The target is a tetratricopeptide repeat protein, with this sequence: MSPFDPLLFKMLGTRALAHARLGHFDEAAEWAVKAAARLNAYANILAIAAHCLALAGRQREASAYTLTIHAMLPDYRTTDFLDAFRFTKEVEVMFRSLSGQIGMA

The starting binder is an 80-residue minibinder: SSEEEELLKEMLKIVKILTDNPDEVISALLSGDSSSSSSSIRIIKKKMKKLGLDPSDPDDIKKFIEYLINFFFSVLFNKN

Predicted starting complex, target first:
């Protein structure tokens, strides 16, 4: 385990959020899944993956992340995700529109 | 804004270099070998030097990665 690994793990999520902020949803999904694959990924990181996978049309994978999140935080919803991160209003609207289909309404 | 978006794209370019092949990038920085540096490694070194950080110093590499994370956290990802 490299002494840089804790910082590099944070950069995976950082990259995913930057892609999502810019509307690059395929890239956001790719890097959010990589960030979520690290041990002990917390709910906000898993939620990046769930929401970006849904925007990328990968709904079954997105719903699987919702189940993982709800195992830890049964009441976690898209509103909690949107409160944690600063997206453009257009991206927020898109995430809210998908909340029902991924089980986070 | 167009300016905020361009700055985000510039900083994301650096994050992409570090996250695409992190072990290779870090090993190349630590080696100190300037004669075989790729264009991607030169981008990292130039940015680090502009910030007053030594690209071959492990502590300064950590400071640089923290700088990148904090940049995105403080400028684009926090709600005010």
């Amino acid at each position: 385990m490299s002494p840089f690994d804790p910082l590099l793990f944070k950069m995976l999520g950082t990259r995913a959020l930057a892609h999502a902020r810019l509307g690059h949803f395929d890239e956001a999904a790719e890097w959010a899944v990589k960030a979520a694959a690290r041990l002990n990924a917390y709910a906000n990181i898993l939620a990046i993956a769930a929401h970006c996978l849904a925007l990328a049309g990968r709904q079954r994978e997105a719903s699987a992340y919702t189940l993982t999140i709800h195992a830890m935080l049964p009441d976690y919803r898209t509103t909690d995700f949107l409160d944690a991160f600063r997206f453009t209003k257009e991206v927020e609207v898109m995430f809210r529109s998908l909340s029902g289909q991924i089980g986070m309404a | 804004s167009s300016e905020e978006e361009e700055l985000l794209k510039e900083m994301l370019k650096i994050v992409k270099i570090l996250t695409d092949n992190p072990d290779e990038v870090i090993s190349a920085l630590l080696s100190g070998d300037s004669s075989s540096s790729s264009s991607s490694i030169r981008i990292i070194k130039k940015k680090m030097k502009k910030l007053g950080l030594d690209p071959s110093d492990p502590d300064d590499i950590k400071k640089f990665i923290e700088y990148l994370i904090n940049f995105f956290f403080s400028v684009l990802f926090n709600k005010n």

The site is largely helical. Target Phe4, Leu7, Leu8 and Met11 form a hydrophobic patch that continues past Ala18 to Leu22, with Lys10, Arg15 and Arg21 supplying positive charge. The binder covers it mainly with helices 1 and 4, helped by helix 2 and the C-terminal loop.

All structures and effects of edits here come from computational prediction, not measurement. Each variant is compared with its parent, the best design up to that point.

## Variant 1: K9Y and P22N

Should K9Y and P22N be adopted, the target is predicted to be held more weakly. In helix 1, binder Tyr9 keeps the lysine's contact with target Leu22 and adds a hydrogen bond to target His24. In helix 2, binder Asn22 meets target Leu8 as the proline does. These contacts don't explain the loss, and the parent stays.

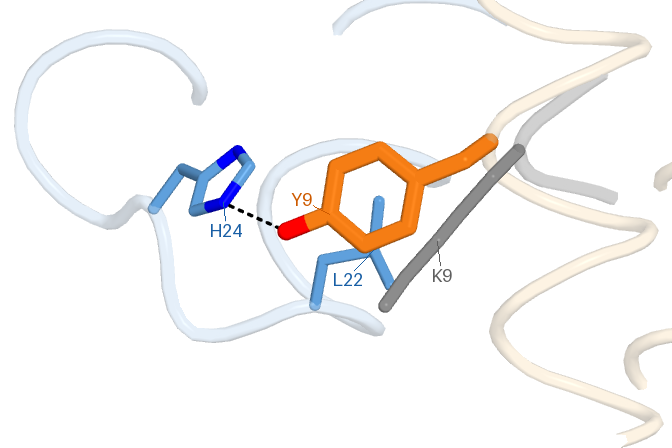
K9Y beside target Leu22 and His24, with the old side chain gray, the new one orange and target residues blue. Here and below, any dashes link polar atoms that lie close in one sampled model; the text goes by what most predictions agree on, which may be fewer bonds.

## Variant 2: T19K and V75D

With T19K and V75D in place, the target is engaged far worse in the prediction, and no reliable pose emerges. The parent's Thr19 nestles against target Met11, Leu12 and Trp31 and hydrogen-bonds to target Arg15, while its Val75 only grazes target Arg86. A long cation beside Arg15 is a plausible cause, though the aspartate may contribute. Neither edit is kept.

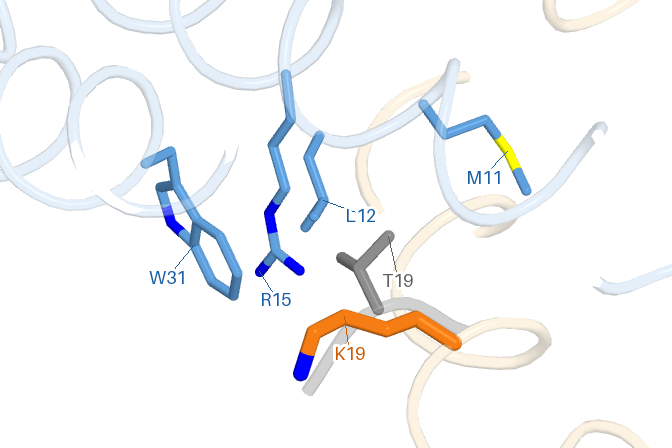
T19K with target Met11, Leu12, Arg15 and Trp31.

## Variant 3: I26M and I69D

Once I26M and I69D are introduced, predicted binding is neither tighter nor weaker. Binder Met26 retains target Phe4 and reaches target Leu8. In helix 4, binder Asp69 gives up the isoleucine's contacts with target Leu7 and Met11 but forms a salt bridge with target Lys10. The gains may offset the lost packing, and the parent stays.

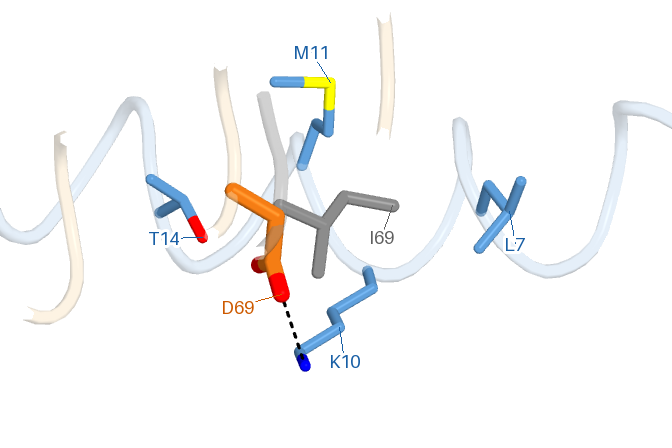
I69D with target Leu7, Lys10, Met11 and Thr14.

## Variant 4: L8P and K9N

If L8P and K9N are introduced, binding is expected to weaken sharply. The parent's Leu8 and Lys9 both lean on target Leu22, with Leu8 also touching target Arg21, and neither replacement makes a lasting contact. Proline lacks the amide hydrogen a helix needs, which may explain why binder Leu12, Val15 and Thr19 lose contacts too. Both edits are dropped.

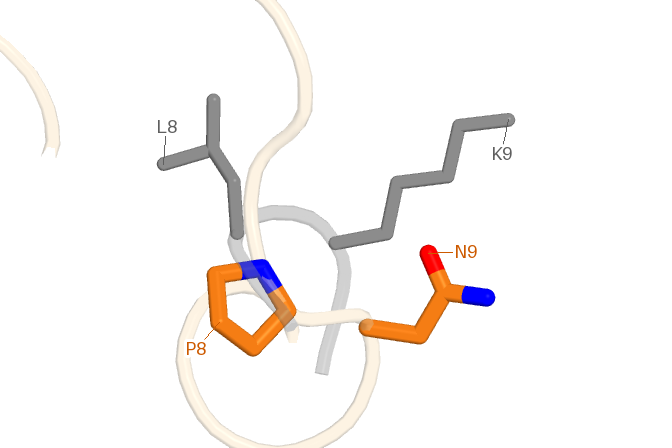
L8P and K9N, with the old binder laid onto the new pose.

## Variant 5: K16D and K62I

Should K16D and K62I be adopted, the target is predicted to be held more tightly. Binder Lys16 lies against target Arg15, positive beside positive. Asp16 instead makes a salt bridge and a backbone hydrogen bond with that arginine and hydrogen-bonds to target His19, although it sits near the like-charged target Glu27.

In helix 4, binder Ile62 keeps target Phe4 while giving up the lysine's contacts with target Pro3 and Leu7. Complementary charge at 16 and a nonpolar neighbor for Phe4 could each help. This becomes the parent.

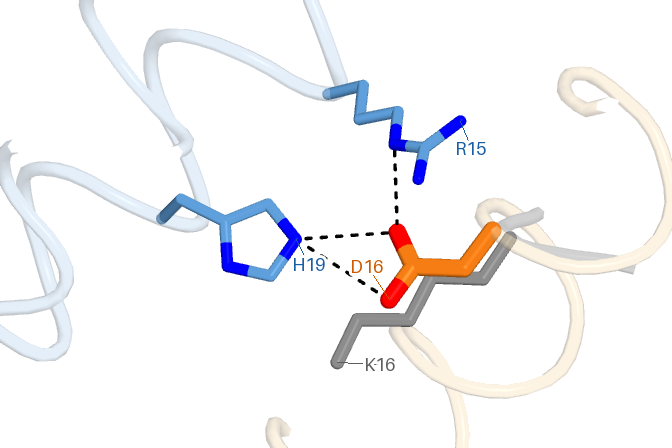
K16D with target Arg15 and His19.

## Variant 6: S34E and S56T

With S34E and S56T in place, the modelled binder engages the target about as well as the parent does. Both are loop positions with no persistent target contact before or after, so little change is unsurprising. Neither edit is carried forward.

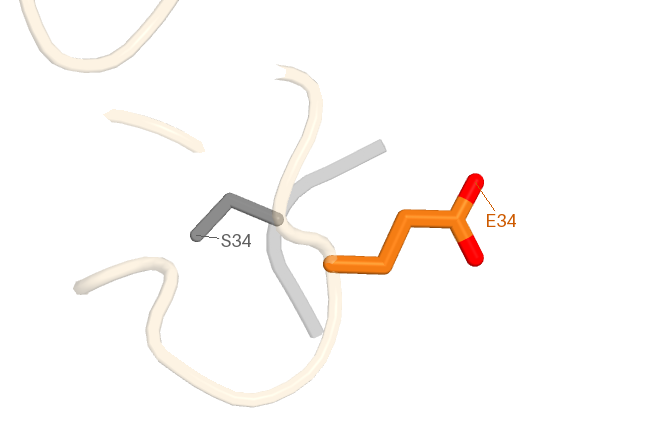
The S34E edit in a binder loop.

## Variant 7: P58V and L76E

Once P58V and L76E are introduced, the design becomes a much weaker binder in the prediction. Binder position 58 brushes target Phe4 either way. The parent's Leu76, at the end of helix 4, rests on target Leu17 and Arg21 and makes a backbone hydrogen bond with target Thr88. Glu76 keeps none of this, and the binder shifts, suggesting that the spot needs nonpolar packing despite the nearby arginine. The parent stays.

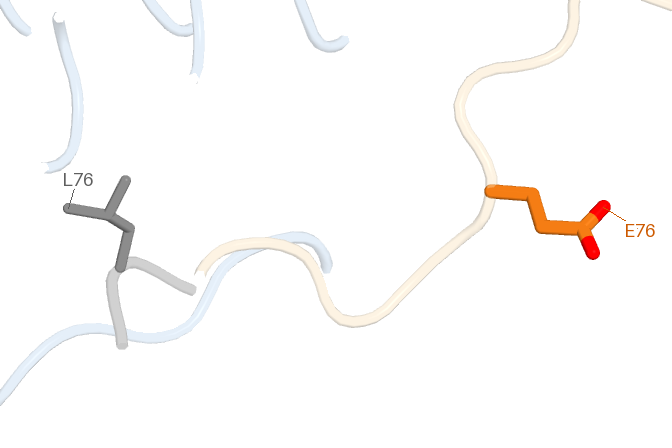
L76E, with the old binder laid onto the new pose.

## Variant 8: I65M and I69L

If I65M and I69L are introduced, binding is predicted to improve. Binder Ile65 contacts target Leu7 and Met11, and the longer, flexible methionine extends to target Phe4 and Leu8 as well. Binder Leu69 meets target Leu7, Lys10 and Met11, just as the isoleucine does. Fuller coverage of the hydrophobic patch is a likely reason, though the edits are not tested separately. Both pass into the new parent.

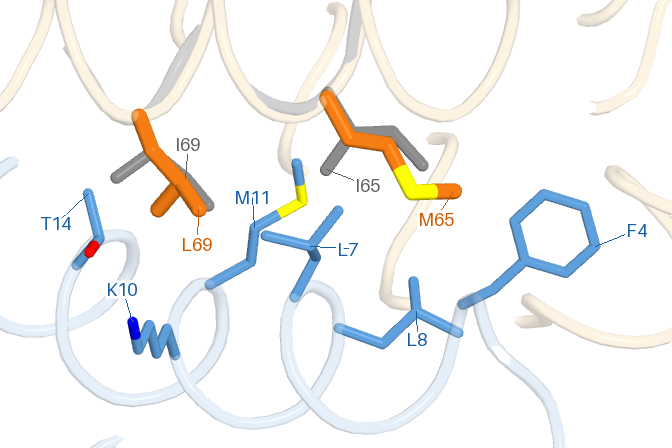
I65M and I69L with target Phe4, Leu7, Leu8, Lys10, Met11 and Thr14.

## Variant 9: D16W and D20Y

Should D16W and D20Y be adopted, the computed hold on the target is far weaker. Both binder aspartates form salt bridges with target Arg15. Trp16 still lies against the arginine but loses the hydrogen bonds to it and to target His19, while Tyr20 contacts target Trp31. Aromatic bulk appears a poor substitute for this polar network, and the parent stays.

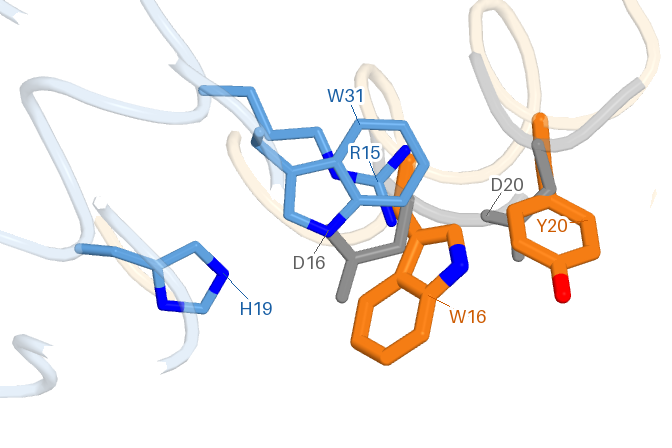
D16W and D20Y with target Arg15, His19 and Trp31.

## Variant 10: I62F and L68Y

With I62F and L68Y in place, predicted engagement is much worse than the parent's. Binder Phe62 touches target Phe4 and Leu7, as Ile62 does in this parent, but Tyr68 keeps little of the leucine's contact with target Met11. Binder Asp16 and Leu76 also lose hydrogen bonds, so the larger rings may disturb how the helices sit. Neither is kept.

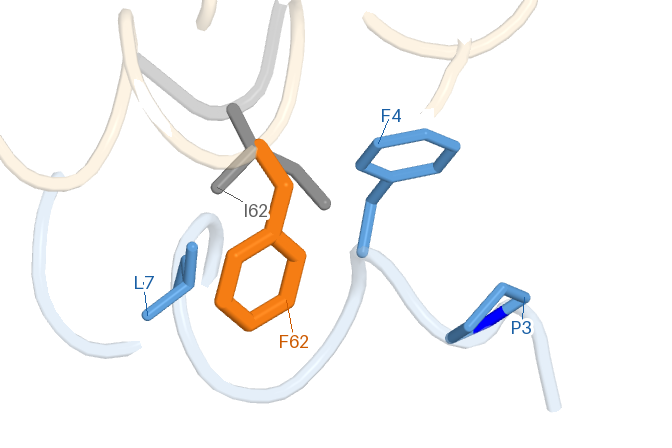
I62F with target Pro3, Phe4 and Leu7.

## Variant 11: L8Q and L18Q

Once L8Q and L18Q are introduced, the binder is expected to be far weaker, and the prediction settles on no dependable pose. The parent's Leu8 and Leu18 meet target Leu22 and Met11, respectively. Polar amides probably suit these greasy contacts poorly and may also unsettle the binder's fold. The leucines stay.

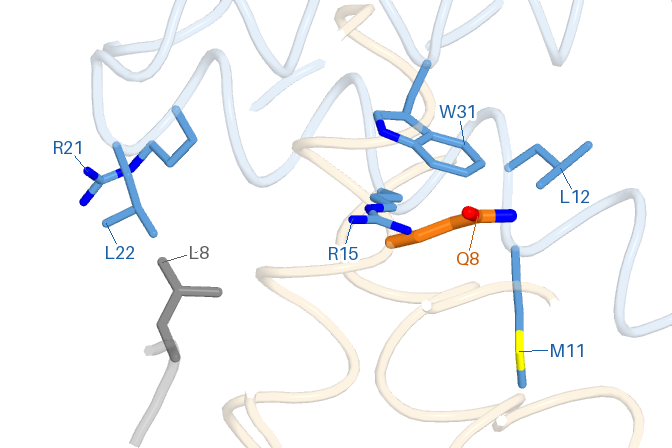
L8Q laid onto the parent's pose, with target Met11, Leu12, Arg15, Arg21, Leu22 and Trp31.

## Variant 12: L8M and T19A

If L8M and T19A are introduced, modelled binding weakens. Binder Met8 preserves the contact with target Leu22 and adds target Arg21. Binder Ala19 touches target Arg15 but loses the threonine's hydrogen bond to it, along with the packing against target Met11 and Leu12. That makes the alanine the likelier cause, and the parent stays.

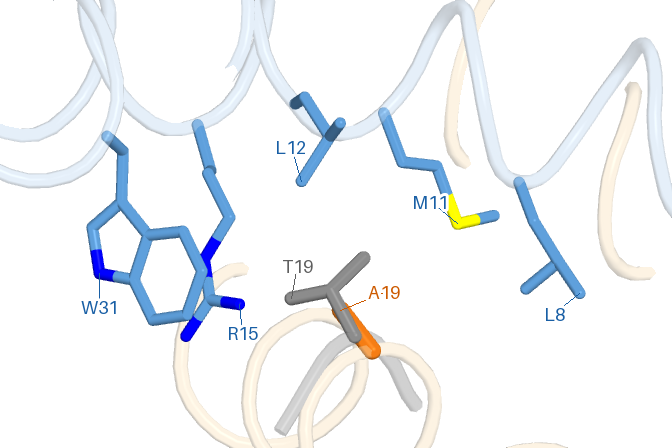
T19A with target Leu8, Met11, Leu12, Arg15 and Trp31.

## Variant 13: T19A and N78K

Should T19A and N78K be adopted, the target is predicted to be held far more weakly. Binder Ala19 sheds the same contacts as before. In the C-terminal loop, binder Lys78 keeps a backbone hydrogen bond with target Arg86 and gains a salt bridge to target Glu92, but loses the asparagine's hydrogen bond to the backbone of target Phe87. The new charge pair evidently fails to compensate, and both edits are dropped.

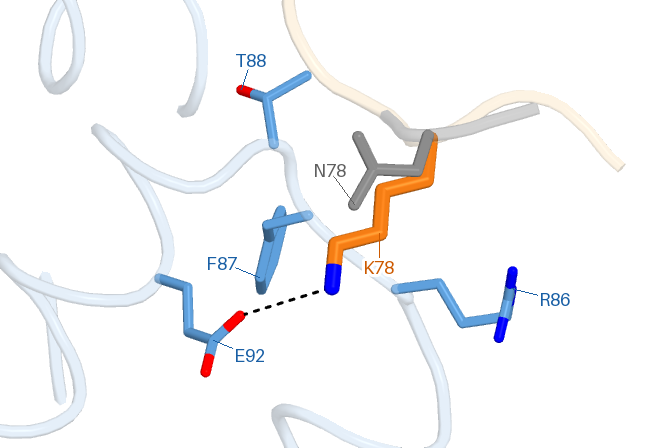
N78K with target Arg86, Phe87, Thr88 and Glu92.

## Variant 14: V15G and V75I

With V15G and V75I in place, the target is engaged far worse in the model. Binder Gly15 hardly reaches target Arg15, which the valine lies against, and binder Leu12 and Asp16 lose their packing with that arginine too. Binder Ile75 turns a glancing contact with target Thr88 into a backbone hydrogen bond. Glycine may both leave a gap and loosen helix 1. The parent stays.

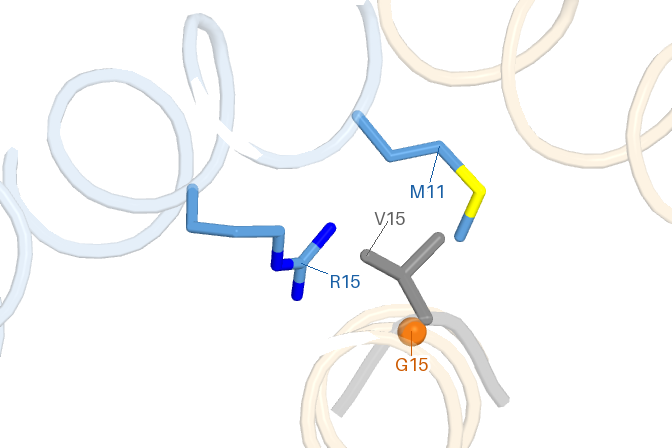
V15G with target Met11 and Arg15.

## Variant 15: D20T and E66D

Once D20T and E66D are introduced, computed binding is essentially unchanged. Binder Thr20 replaces the salt bridge to target Arg15 with a hydrogen bond, and binder Asp66 touches target Leu7 as the glutamate does. A neutral polar partner seems sufficient at 20, at least with binder Asp16 present. The parent stays.

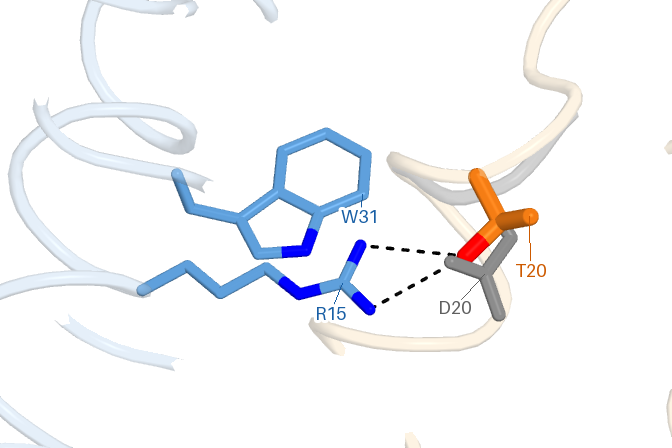
D20T with target Arg15 and Trp31.

## Variant 16: E5D and F72L

If E5D and F72L are introduced, binding is expected to stay about the same. Binder Asp5 preserves the salt bridge to target Arg21. Binder Leu72 keeps target Thr14 but loses target Ala18, while binder Phe73 gains contact with Thr14, perhaps making up for the smaller side chain. Neither edit is taken up.

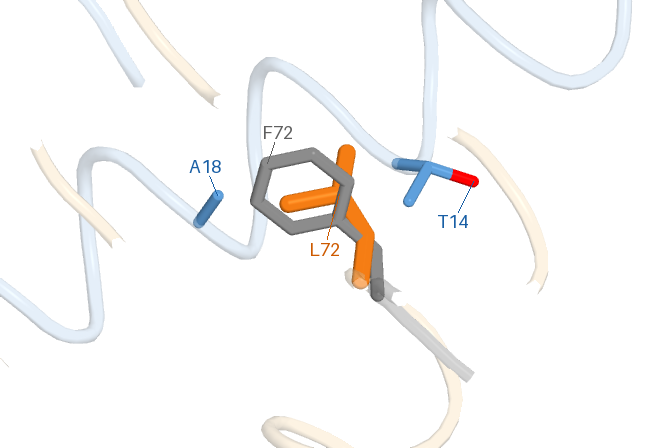
F72L with target Thr14 and Ala18.

## Variant 17: L12E and L76V

Should L12E and L76V be adopted, the predicted grip is much weaker. The parent's Leu12 sits among target Arg15, Ala18 and His19, where glutamate finds no stable contact. Binder Val76 keeps target Ala18 and makes a backbone hydrogen bond to target Arg21, but loses target Leu17 and the bond to target Thr88. Both positions probably benefit from leucine's nonpolar reach, and the parent stays.

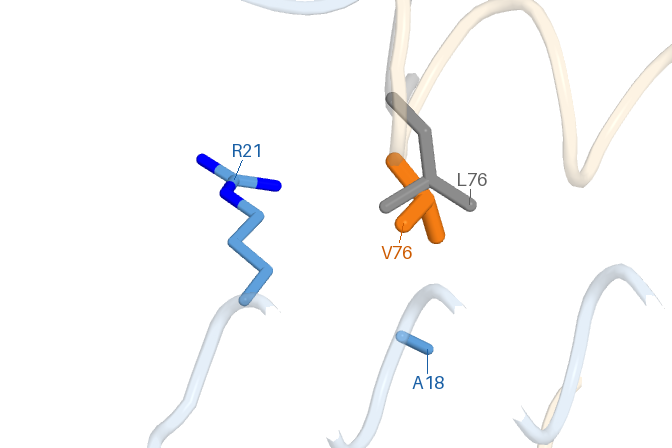
L76V with target Ala18 and Arg21, the old binder laid onto the new pose.

## Variant 18: L12K and F77S

With L12K and F77S in place, predicted engagement falls far below the parent's. Binder Lys12 retains target Ala18 and hydrogen-bonds to target His19, but brings positive charge close to target Arg15. Binder Phe77 fits against target Leu17, Phe85 and Phe87, whereas serine only skims that region. Repulsion and lost hydrophobic contact could both matter, and neither edit is kept.

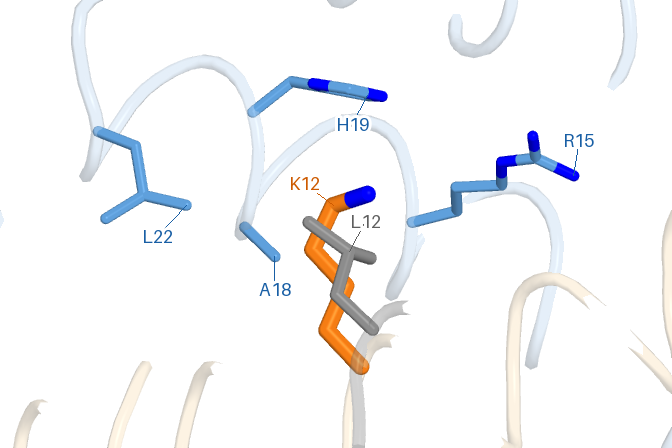
L12K with target Arg15, Ala18, His19 and Leu22.

## Variant 19: L76Y and F77V

Once L76Y and F77V are introduced, the design is modelled as a far weaker binder, in a shifted pose. Binder Tyr76 leaves the leucine's place by target Leu17, Ala18 and Arg21 and merely grazes target Lys10 and Ala84. Binder Val77 makes no sustained contact, and binder Asn78 loses its backbone bond with target Arg86. Hydrophobicity alone seems insufficient here without the matching shape. The parent stays.

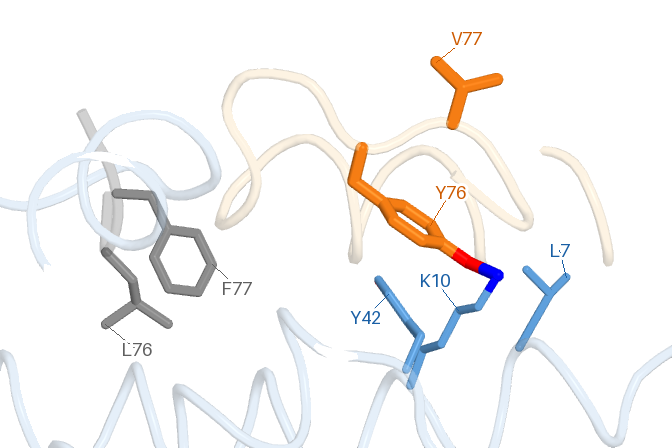
L76Y and F77V with target Leu7, Lys10 and Tyr42, the old binder laid onto the new pose.

## The final design

The best design is variant 8, carrying K16D, K62I, I65M and I69L. It is predicted to bind far better than the starting design, with a confidently modelled interface.

Its sequence is: SSEEEELLKEMLKIVDILTDNPDEVISALLSGDSSSSSSSIRIIKKKMKKLGLDPSDPDDIIKFMEYLLNFFFSVLFNKN

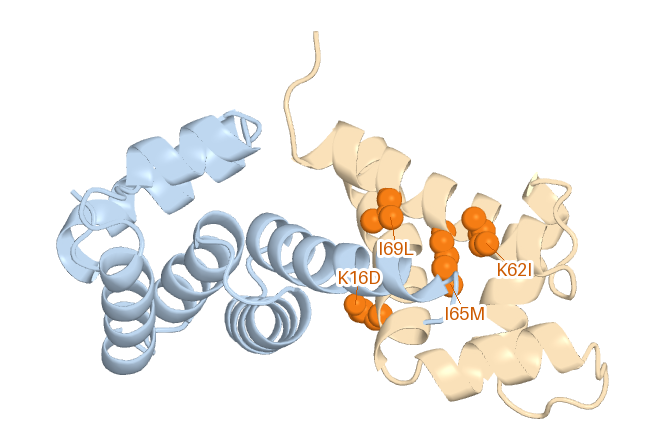
The final complex, with the target pale blue, the binder pale orange and side chains that differ from the start as orange spheres.

## What this target wants

Because the edits come in pairs, preferences at single positions remain inferences. Over target Phe4, Leu7, Leu8 and Met11, the predictions favor a nonpolar, nonaromatic face: binder Ile62, Met65, Leu68 and Leu69, supported by Leu18. Around target Arg15 and His19, they favor binder Asp16 and Thr19, an acid or small hydrogen-bonding residue at 20, and nonpolar support from Leu12 and Val15. Toward target Leu22 they favor binder Leu8, and toward target Leu17 and the stretch from Phe85 to Thr88, binder Leu76, Phe77 and Asn78.

There appears to be latitude at binder positions 5, 26, 66, 69 and 72 and at loop positions 34 and 56. The predictions argue against positive charge near target Arg15, proline or glycine within helix 1, polar replacements for the interface leucines at 8, 12, 18 and 76, and added aromatic bulk at the binder's contacts with Arg15 and the hydrophobic patch.